# Side-chain replacements in a minibinder against an S1 motif domain-containing protein

The target was an S1 motif domain-containing protein from Actinomycetes.

Target sequence: MAEPNQLDVARRRFPVGDHVTGQVIRIPRPGAIGLLVDLGQEPEGFVDVLALPHDPVDWPSLGTVMRFEVLQHRPGQVGLLPLDASFRSGTYLPTSLSHDEWLSIKMRFPVGSAITGTVTHVFTSNREYVVRFEDCSSALEWSRGAPTVGATGRYTIARHLDHTRRVMLTPADSTPH

Starting binder sequence: MSEEEFLYEKFIEESIDDLAKNYPEVFHSFYEEFSKMSISELKEKKEKVKNGNPQIDLIEKLVILYFLMKKKKEQ

Modelled complex:
Amino acid sequence: MAEPNQLDVARRRFPVGDHVTGQVIRIPRPGAIGLLVDLGQEPEGFVDVLALPHDPVDWPSLGTVMRFEVLQHRPGQVGLLPLDASFRSGTYLPTSLSHDEWLSIKMRFPVGSAITGTVTHVFTSNREYVVRFEDCSSALEWSRGAPTVGATGRYTIARHLDHTRRVMLTPADSTPH
Amino acid sequence: MSEEEFLYEKFIEESIDDLAKNYPEVFHSFYEEFSKMSISELKEKKEKVKNGNPQIDLIEKLVILYFLMKKKKEQ
């Protein structure tokens, strides 16, 4: 019954972890907010200031065409990370793992393996939640039924995103708590 | 308020959700502390942000700006 909304459109057109090409079309306040990116179709992309270099002289210039990895979605917006590390903050925690740290995570958590995780945060507006497992965290999307903070559950390691050194999870039993 | 101010406030609110997602320990520490401050206390804190880490400084500034925005709307 619910009509497709802007969040569902964003998720379908630009799945998390995909690589996309886009053009920087707006920088609302250099050093603050971030970049707006034209992806060739709606919704537009956004790179948060937290993921960009600390000095705005090192940001991509207006009009730059470059590649991104899809990070997350909001209604009417696709969250992006630059694939070129020179356009990322070196201290942005989700992508700041060293090569050896990333290899260790991949060996500890092979694709297809199962883990037990705990929901630490729930974000209703973009239907995301964060699961902590051991010393790692990963964000997941939900469509129906908000997860409960504190709930433990089983998850499968779905992907290793090598360019941004992120782990993707899926619920093992389709009903996470 | 102007259209530009409305758009700026929207981006600040969205950044807060991203901070909670990506920097939960640092974010919650700042969030709890600054939620209790007055506008004048927040303005003073903003001028004194210095953690020895530019990323942490940015996070602190964003949380301060968020509460400044929220508390000014309450006036």
């Amino acid at each position: 019954m619910a009509e497709p909304n802007q969040l569902d459109v964003a998720r379908r057109r630009f799945p998390v972890g995909d690589h996309v090409t886009g053009q920087v079309i707006r920088i609302p306040r250099p050093g603050a907010i971030g970049l707006l990116v034209d992806l060739g179709q709606e919704p537009e992309g956004f790179v948060d200031v937290l993921a960009l270099p600390h000095d705005p002289v090192d940001w991509p210039s207006l009009g730059t065409v470059m590649r991104f990895e899809v990070l997350q979605h909001r209604p009417g917006q696709v969250g992006l990370l630059p694939l070129d590390a020179s356009f990322r903050s070196g201290t942005y925690l989700p992508t700041s793992l060293s090569h050896d740290e990333w290899l260790s995570i991949k060996m500890r958590f092979p694709v297809g393996s199962a883990i037990t995780g705990t929901v630490t945060h729930v974000f209703t507006s973009n239907r995301e939640y964060v699961v902590r497992f051991e010393d790692c965290s990963s964000a997941l999307e939900w469509s129906r039924g908000a997860p409960t903070v504190g709930a433990t559950g089983r998850y499968t390691i779905a992907r290793h995103l090598d360019h941004t050194r992120r782990v993707m999870l899926t619920p093992a039993d389709s009903t996470p708590h | 308020m102007s259209e530009e101010e409305f758009l700026y406030e929207k981006f600040i609110e969205e950044s807060i959700d991203d901070l909670a997602k990506n920097y939960p320990e640092v974010f919650h520490s700042f969030y709890e502390e600054f939620s209790k401050m007055s506008i004048s206390e927040l303005k003073e804190k903003k001028e004194k942000v210095k953690n020895g880490n530019p990323q942490i400084d940015l996070i602190e500034k964003l949380v301060i700006l968020y509460f400044l925005m929220k508390k000014k709307k309450e006036q």

All structures and binding outcomes described here were computed rather than measured.

## D18N+N22R

D18N+N22R was predicted to bind worse than the starting design, which remained the parent. In the binder's first helix, D18 had formed a salt bridge with target R74 and a hydrogen bond with target Q72, while N22 had met target Y92 and P94. The variant could not be placed reliably. Neutralizing D18 may have sacrificed more attraction than it relieved repulsion from nearby target D48, though N22R could also be responsible.

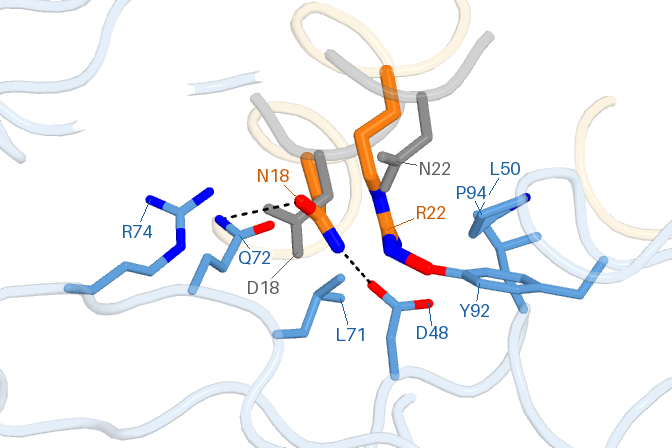
D18N and N22R, with old side chains in gray, new ones in orange, and target residues including D48, Q72, R74 and Y92 in blue. Here and below, any dashes link polar atoms that lie close in one sampled model; the text counts only contacts that most of the models share.

## E14N+D17E

E14N+D17E was predicted to be advantageous and became the parent. Binder position 14 kept its backbone hydrogen bond and packing with target R74. Binder E17 preserved the salt bridge to that arginine and added a hydrogen bond to target S125. Glutamate is one methylene longer than aspartate, which plausibly let it reach both partners.

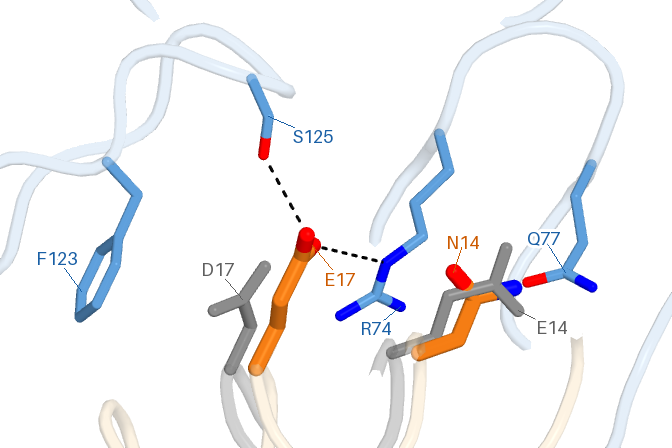
E14N and D17E beside target R74, Q77, F123 and S125.

## S15K+Q55V

The S15K+Q55V variant was predicted to bind worse and was set aside. Binder S15 had hydrogen-bonded to target D48, which lysine only grazed despite its complementary charge. In the binder's fourth helix, Q55 had hydrogen-bonded to target H54, S89, T91 and the L50 backbone. Valine, with no polar side-chain group, retained only packing against T91.

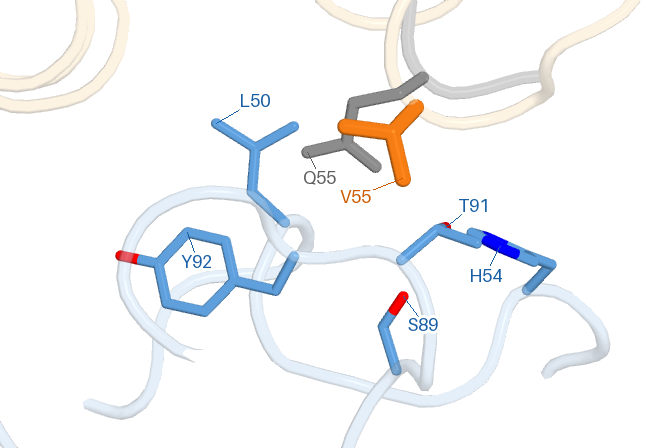
Q55V among target L50, H54, S89 and T91.

## S15N+K21L

S15N+K21L was predicted to be severely damaging, and no dependable complex emerged. In the parent, S15 bonded to target D48, while K21 paired with target E128, hydrogen-bonded to Q72 and lay against F123. Leucine can mimic lysine's hydrocarbon stem but not its charged tip, a possible reason for the decline.

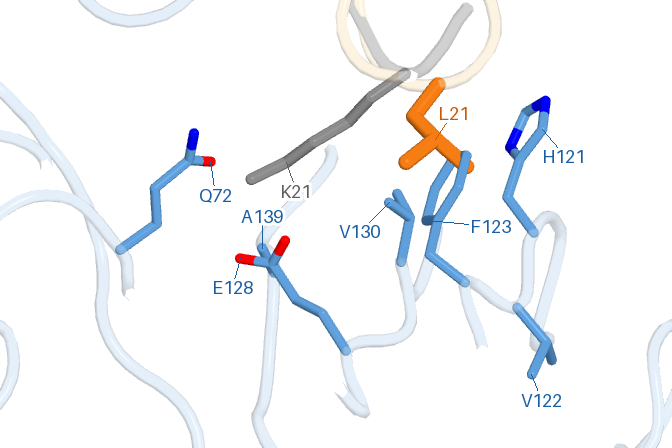
K21L, with the variant laid onto the parent's pose, near target Q72, F123, E128 and V130.

## A20M+L65Q

With A20M+L65Q, the design was predicted to bind better, and both replacements were carried forward. Binder A20 had scarcely reached target F123, whereas the longer methionine rested against target H121. Binder position 65 had no persistent target contact before or after. The added packing may have outweighed losses elsewhere, including the bond from binder S15 to target D48, but neither replacement was tested alone.

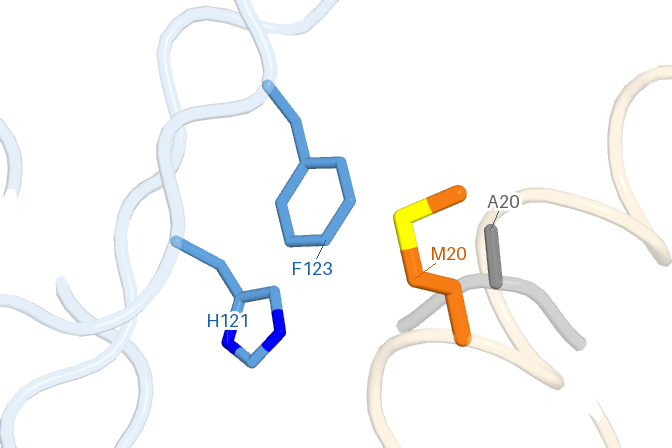
A20M beside target H121 and F123.

## N14F+E17D

N14F+E17D was predicted to bind far worse than the new parent. Binder F14 kept the backbone bond to target R74 and added packing on target Q77. Shortening binder E17, however, removed its salt bridge to R74 and its hydrogen bond to target S125. This again suggested that reach mattered, although aspartate had managed the salt bridge in the starting design, so the bulky phenylalanine may have contributed.

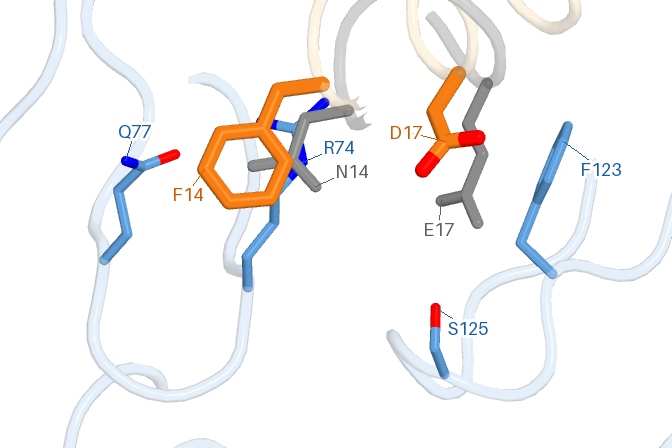
N14F and E17D with target R74, Q77, F123 and S125.

## E4L+P54Y

The pair E4L+P54Y was predicted to be highly damaging. Leucine abolished the salt bridge from binder E4 to target R29. Binder P54 had sat against target H54, but the tyrosine met target S138, R166 and the V167 backbone in a different binding pose. Those contacts therefore belonged to a rearranged complex and were not simple additions to the parent's interface.

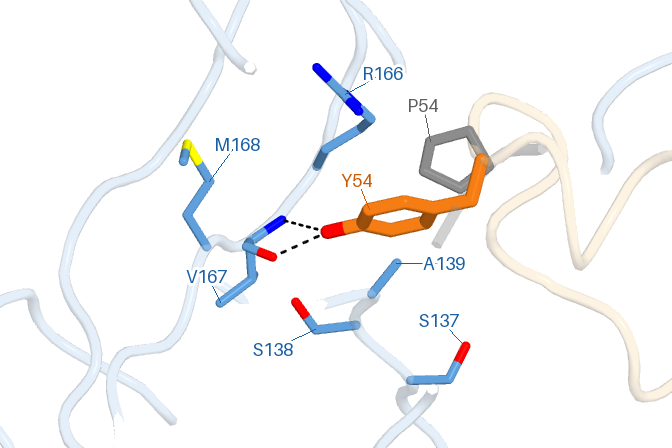
P54Y, with the parent laid onto the new pose, near target S138, R166 and V167.

## N14Y+S15H

Predicted binding was much worse for N14Y+S15H. Binder Y14 made the same contacts with target R74 as asparagine had, and binder H15 gained a hydrogen bond and packing with target D48. The contacts did not explain the outcome.

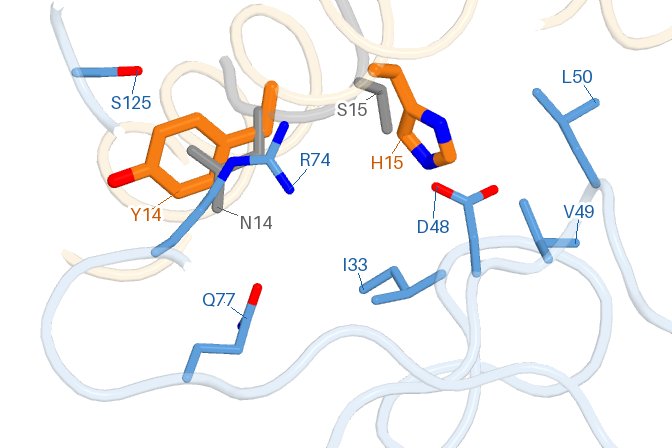
N14Y and S15H near target D48, L50, R74 and Q77.

## L58G+I59V

L58G+I59V was predicted to be very damaging and left the binder's placement uncertain. In the fourth helix, binder L58 had covered target V49 and L50, while binder I59 only brushed L50. Glycine removes the side chain and tends to destabilize helices, so lost hydrophobic packing and a looser helix were both plausible causes.

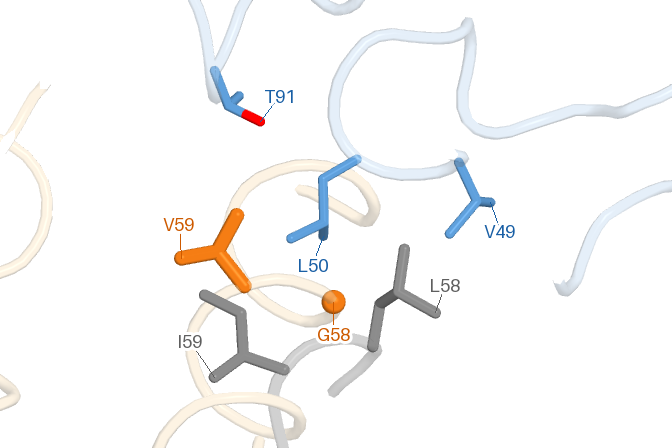
L58G and I59V opposite target V49, L50 and T91.

## M20I+P54L

The variant carrying M20I+P54L was predicted to bind worse. Binder I20 touched both H121 and F123 of the target, but L54 lost the proline's contact with target H54. New hydrogen bonds elsewhere did not rescue it. The missing contact may have mattered, as may the lower helix propensity of β-branched isoleucine.

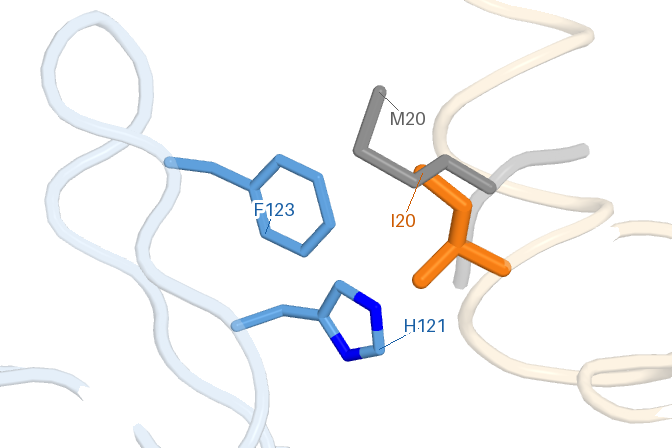
M20I next to target H121 and F123.

## F11I+Q55S

F11I+Q55S was predicted to be damaging. Binder F11 had spanned target I33, F46 and V49, and the smaller isoleucine no longer reached V49. Binder S55 hydrogen-bonded to target H54 and T91 but lacked glutamine's bond to the target L50 backbone. Both side chains may have been too short for their sites.

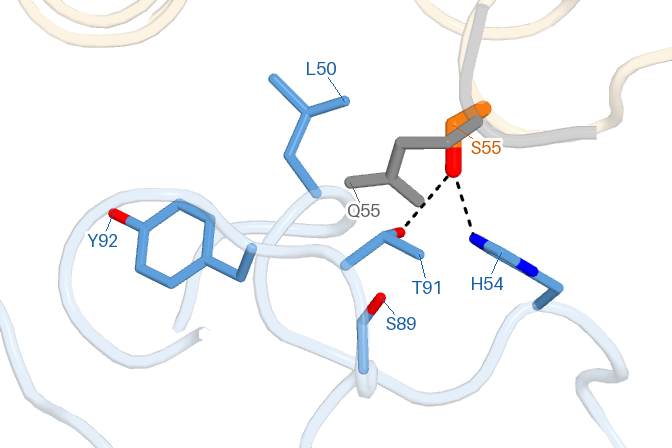
Q55S with target L50, H54, S89 and T91.

## K21E+L62A

K21E+L62A was predicted to bind far worse, with no trustworthy pose to inspect. Binder K21 had formed a salt bridge with target E128, so reversing its charge probably turned attraction into repulsion. Alanine also trimmed away most of binder L62, which had leaned on target L50.

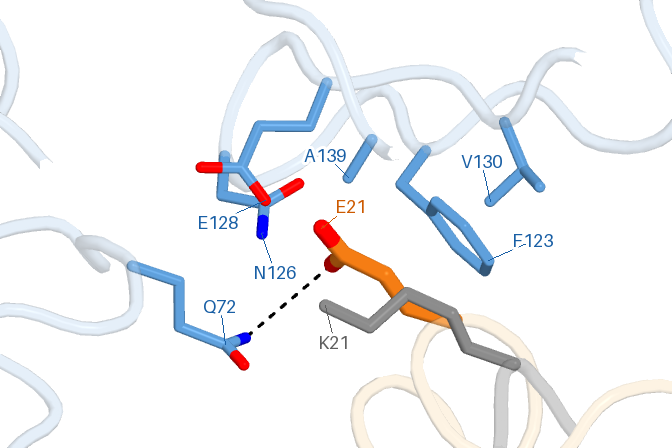
K21E near target Q72, F123, E128 and V130.

## E4Q+K21I

Together, E4Q+K21I were predicted to be strongly damaging. Binder Q4 lost the salt bridge to target R29. Binder I21 still touched target F123 but gave up Q72, E128 and V130. As with leucine earlier, a purely hydrophobic side chain seemed a poor substitute for lysine, although the lost charge at position 4 may have shared the cost.

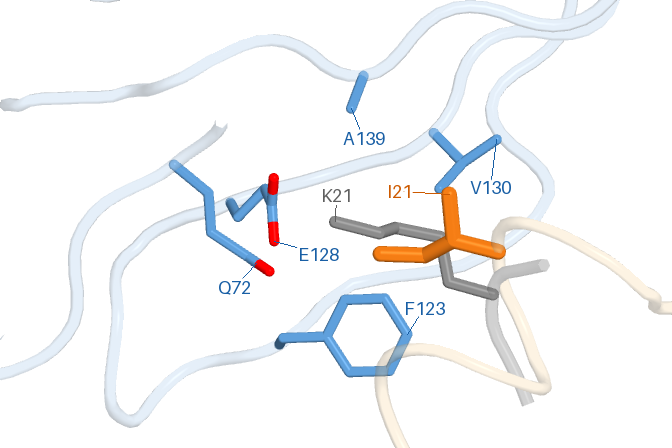
K21I among target Q72, F123, E128 and V130.

## Y8D+L58H

The Y8D+L58H variant was predicted to bind much worse. Binder Y8 had lain against target R29 and I33, and aspartate traded that packing for a salt bridge to R29. The more polar histidine at binder position 58 kept target L50 but lost V49. The new charge pair apparently could not make up for the reduced nonpolar contact.

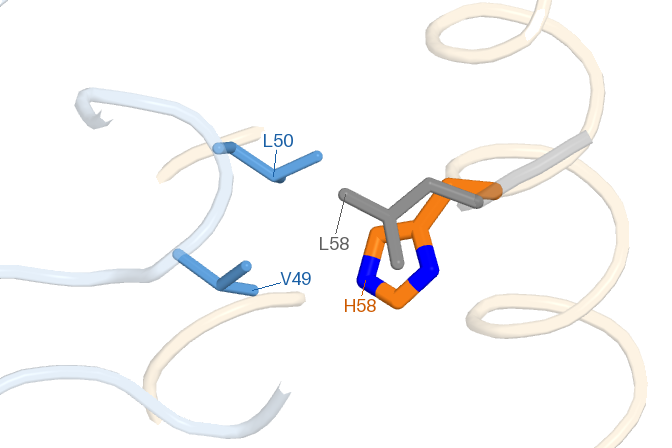
L58H beside target V49 and L50.

## F34H+L62I

F34H+L62I was predicted to be highly advantageous, and this variant became the parent. Position 34, in the binder's second helix, made no lasting target contact with either side chain. Binder I62 packed against target L50, as leucine had. Elsewhere, binder L7 gained packing with target P28 and binder Q55 with target L50, which binder L19 no longer touched. These modest shifts did not readily explain so large a gain; a subtle resettling of the helices was one possibility.

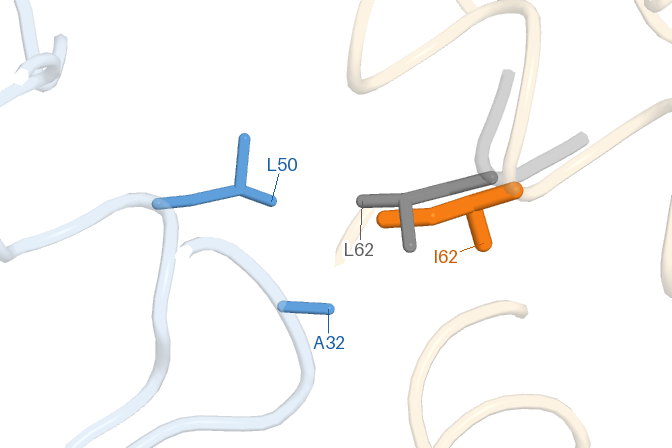
L62I near target A32 and L50.

## Y8W+E17V

Y8W+E17V was predicted to bind far worse than that parent and was not kept. Binder W8 touched target R29 and I33, just as tyrosine had. Binder V17 retained packing on target F123 but lost the salt bridge to R74 and the hydrogen bond to S125. Those polar losses offered the likelier explanation, though the larger ring could not be ruled out.

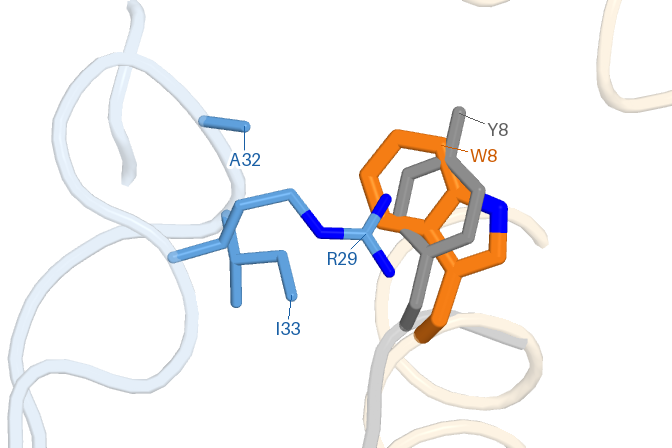
Y8W with target R29, A32 and I33.

## The final design: E14N+D17E+A20M+F34H+L62I+L65Q

The best design carried these six replacements and was predicted to bind far better than the start, with a confidently modelled interface.

Final binder sequence: MSEEEFLYEKFIENSIEDLMKNYPEVFHSFYEEHSKMSISELKEKKEKVKNGNPQIDLIEKIVIQYFLMKKKKEQ

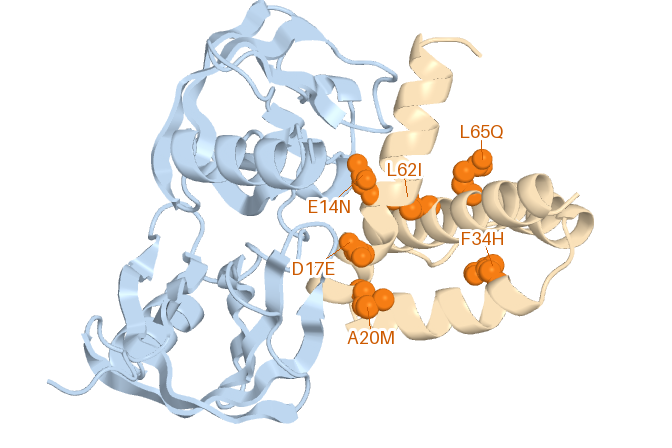
The whole final complex, with the target in pale blue, the binder in pale orange and the replaced side chains as orange spheres.

## What this target wants from a binder

The predictions favored an interface carried mainly by the binder's first and fourth helices. Because replacements came in pairs, preferences at single positions remain inferences.

On the first helix, they favored charged side chains that reached their partners: binder E4 for target R29, binder E17 and D18 for target R74, and binder K21 for target E128 and Q72. Packing came from the aromatic binder residues Y8 and F11 around target I33, and from flexible binder M20 against target H121 and F123. Just beyond the helix, binder Y23, never varied, lay on target Y92 and L93.

On the fourth helix, they favored aliphatic binder L58 and I62 over the target's V49 and L50 patch, binder P54 against target H54, and the long, polar binder Q55 at the target L50 backbone.

The predictions argued against removing or reversing the paired charges, shortening binder E17, placing aromatic rings at binder position 14, enlarging binder S15, or making the hydrophobic anchors smaller or more polar. An extra hydrogen bond or salt bridge was not by itself a sign of better predicted binding.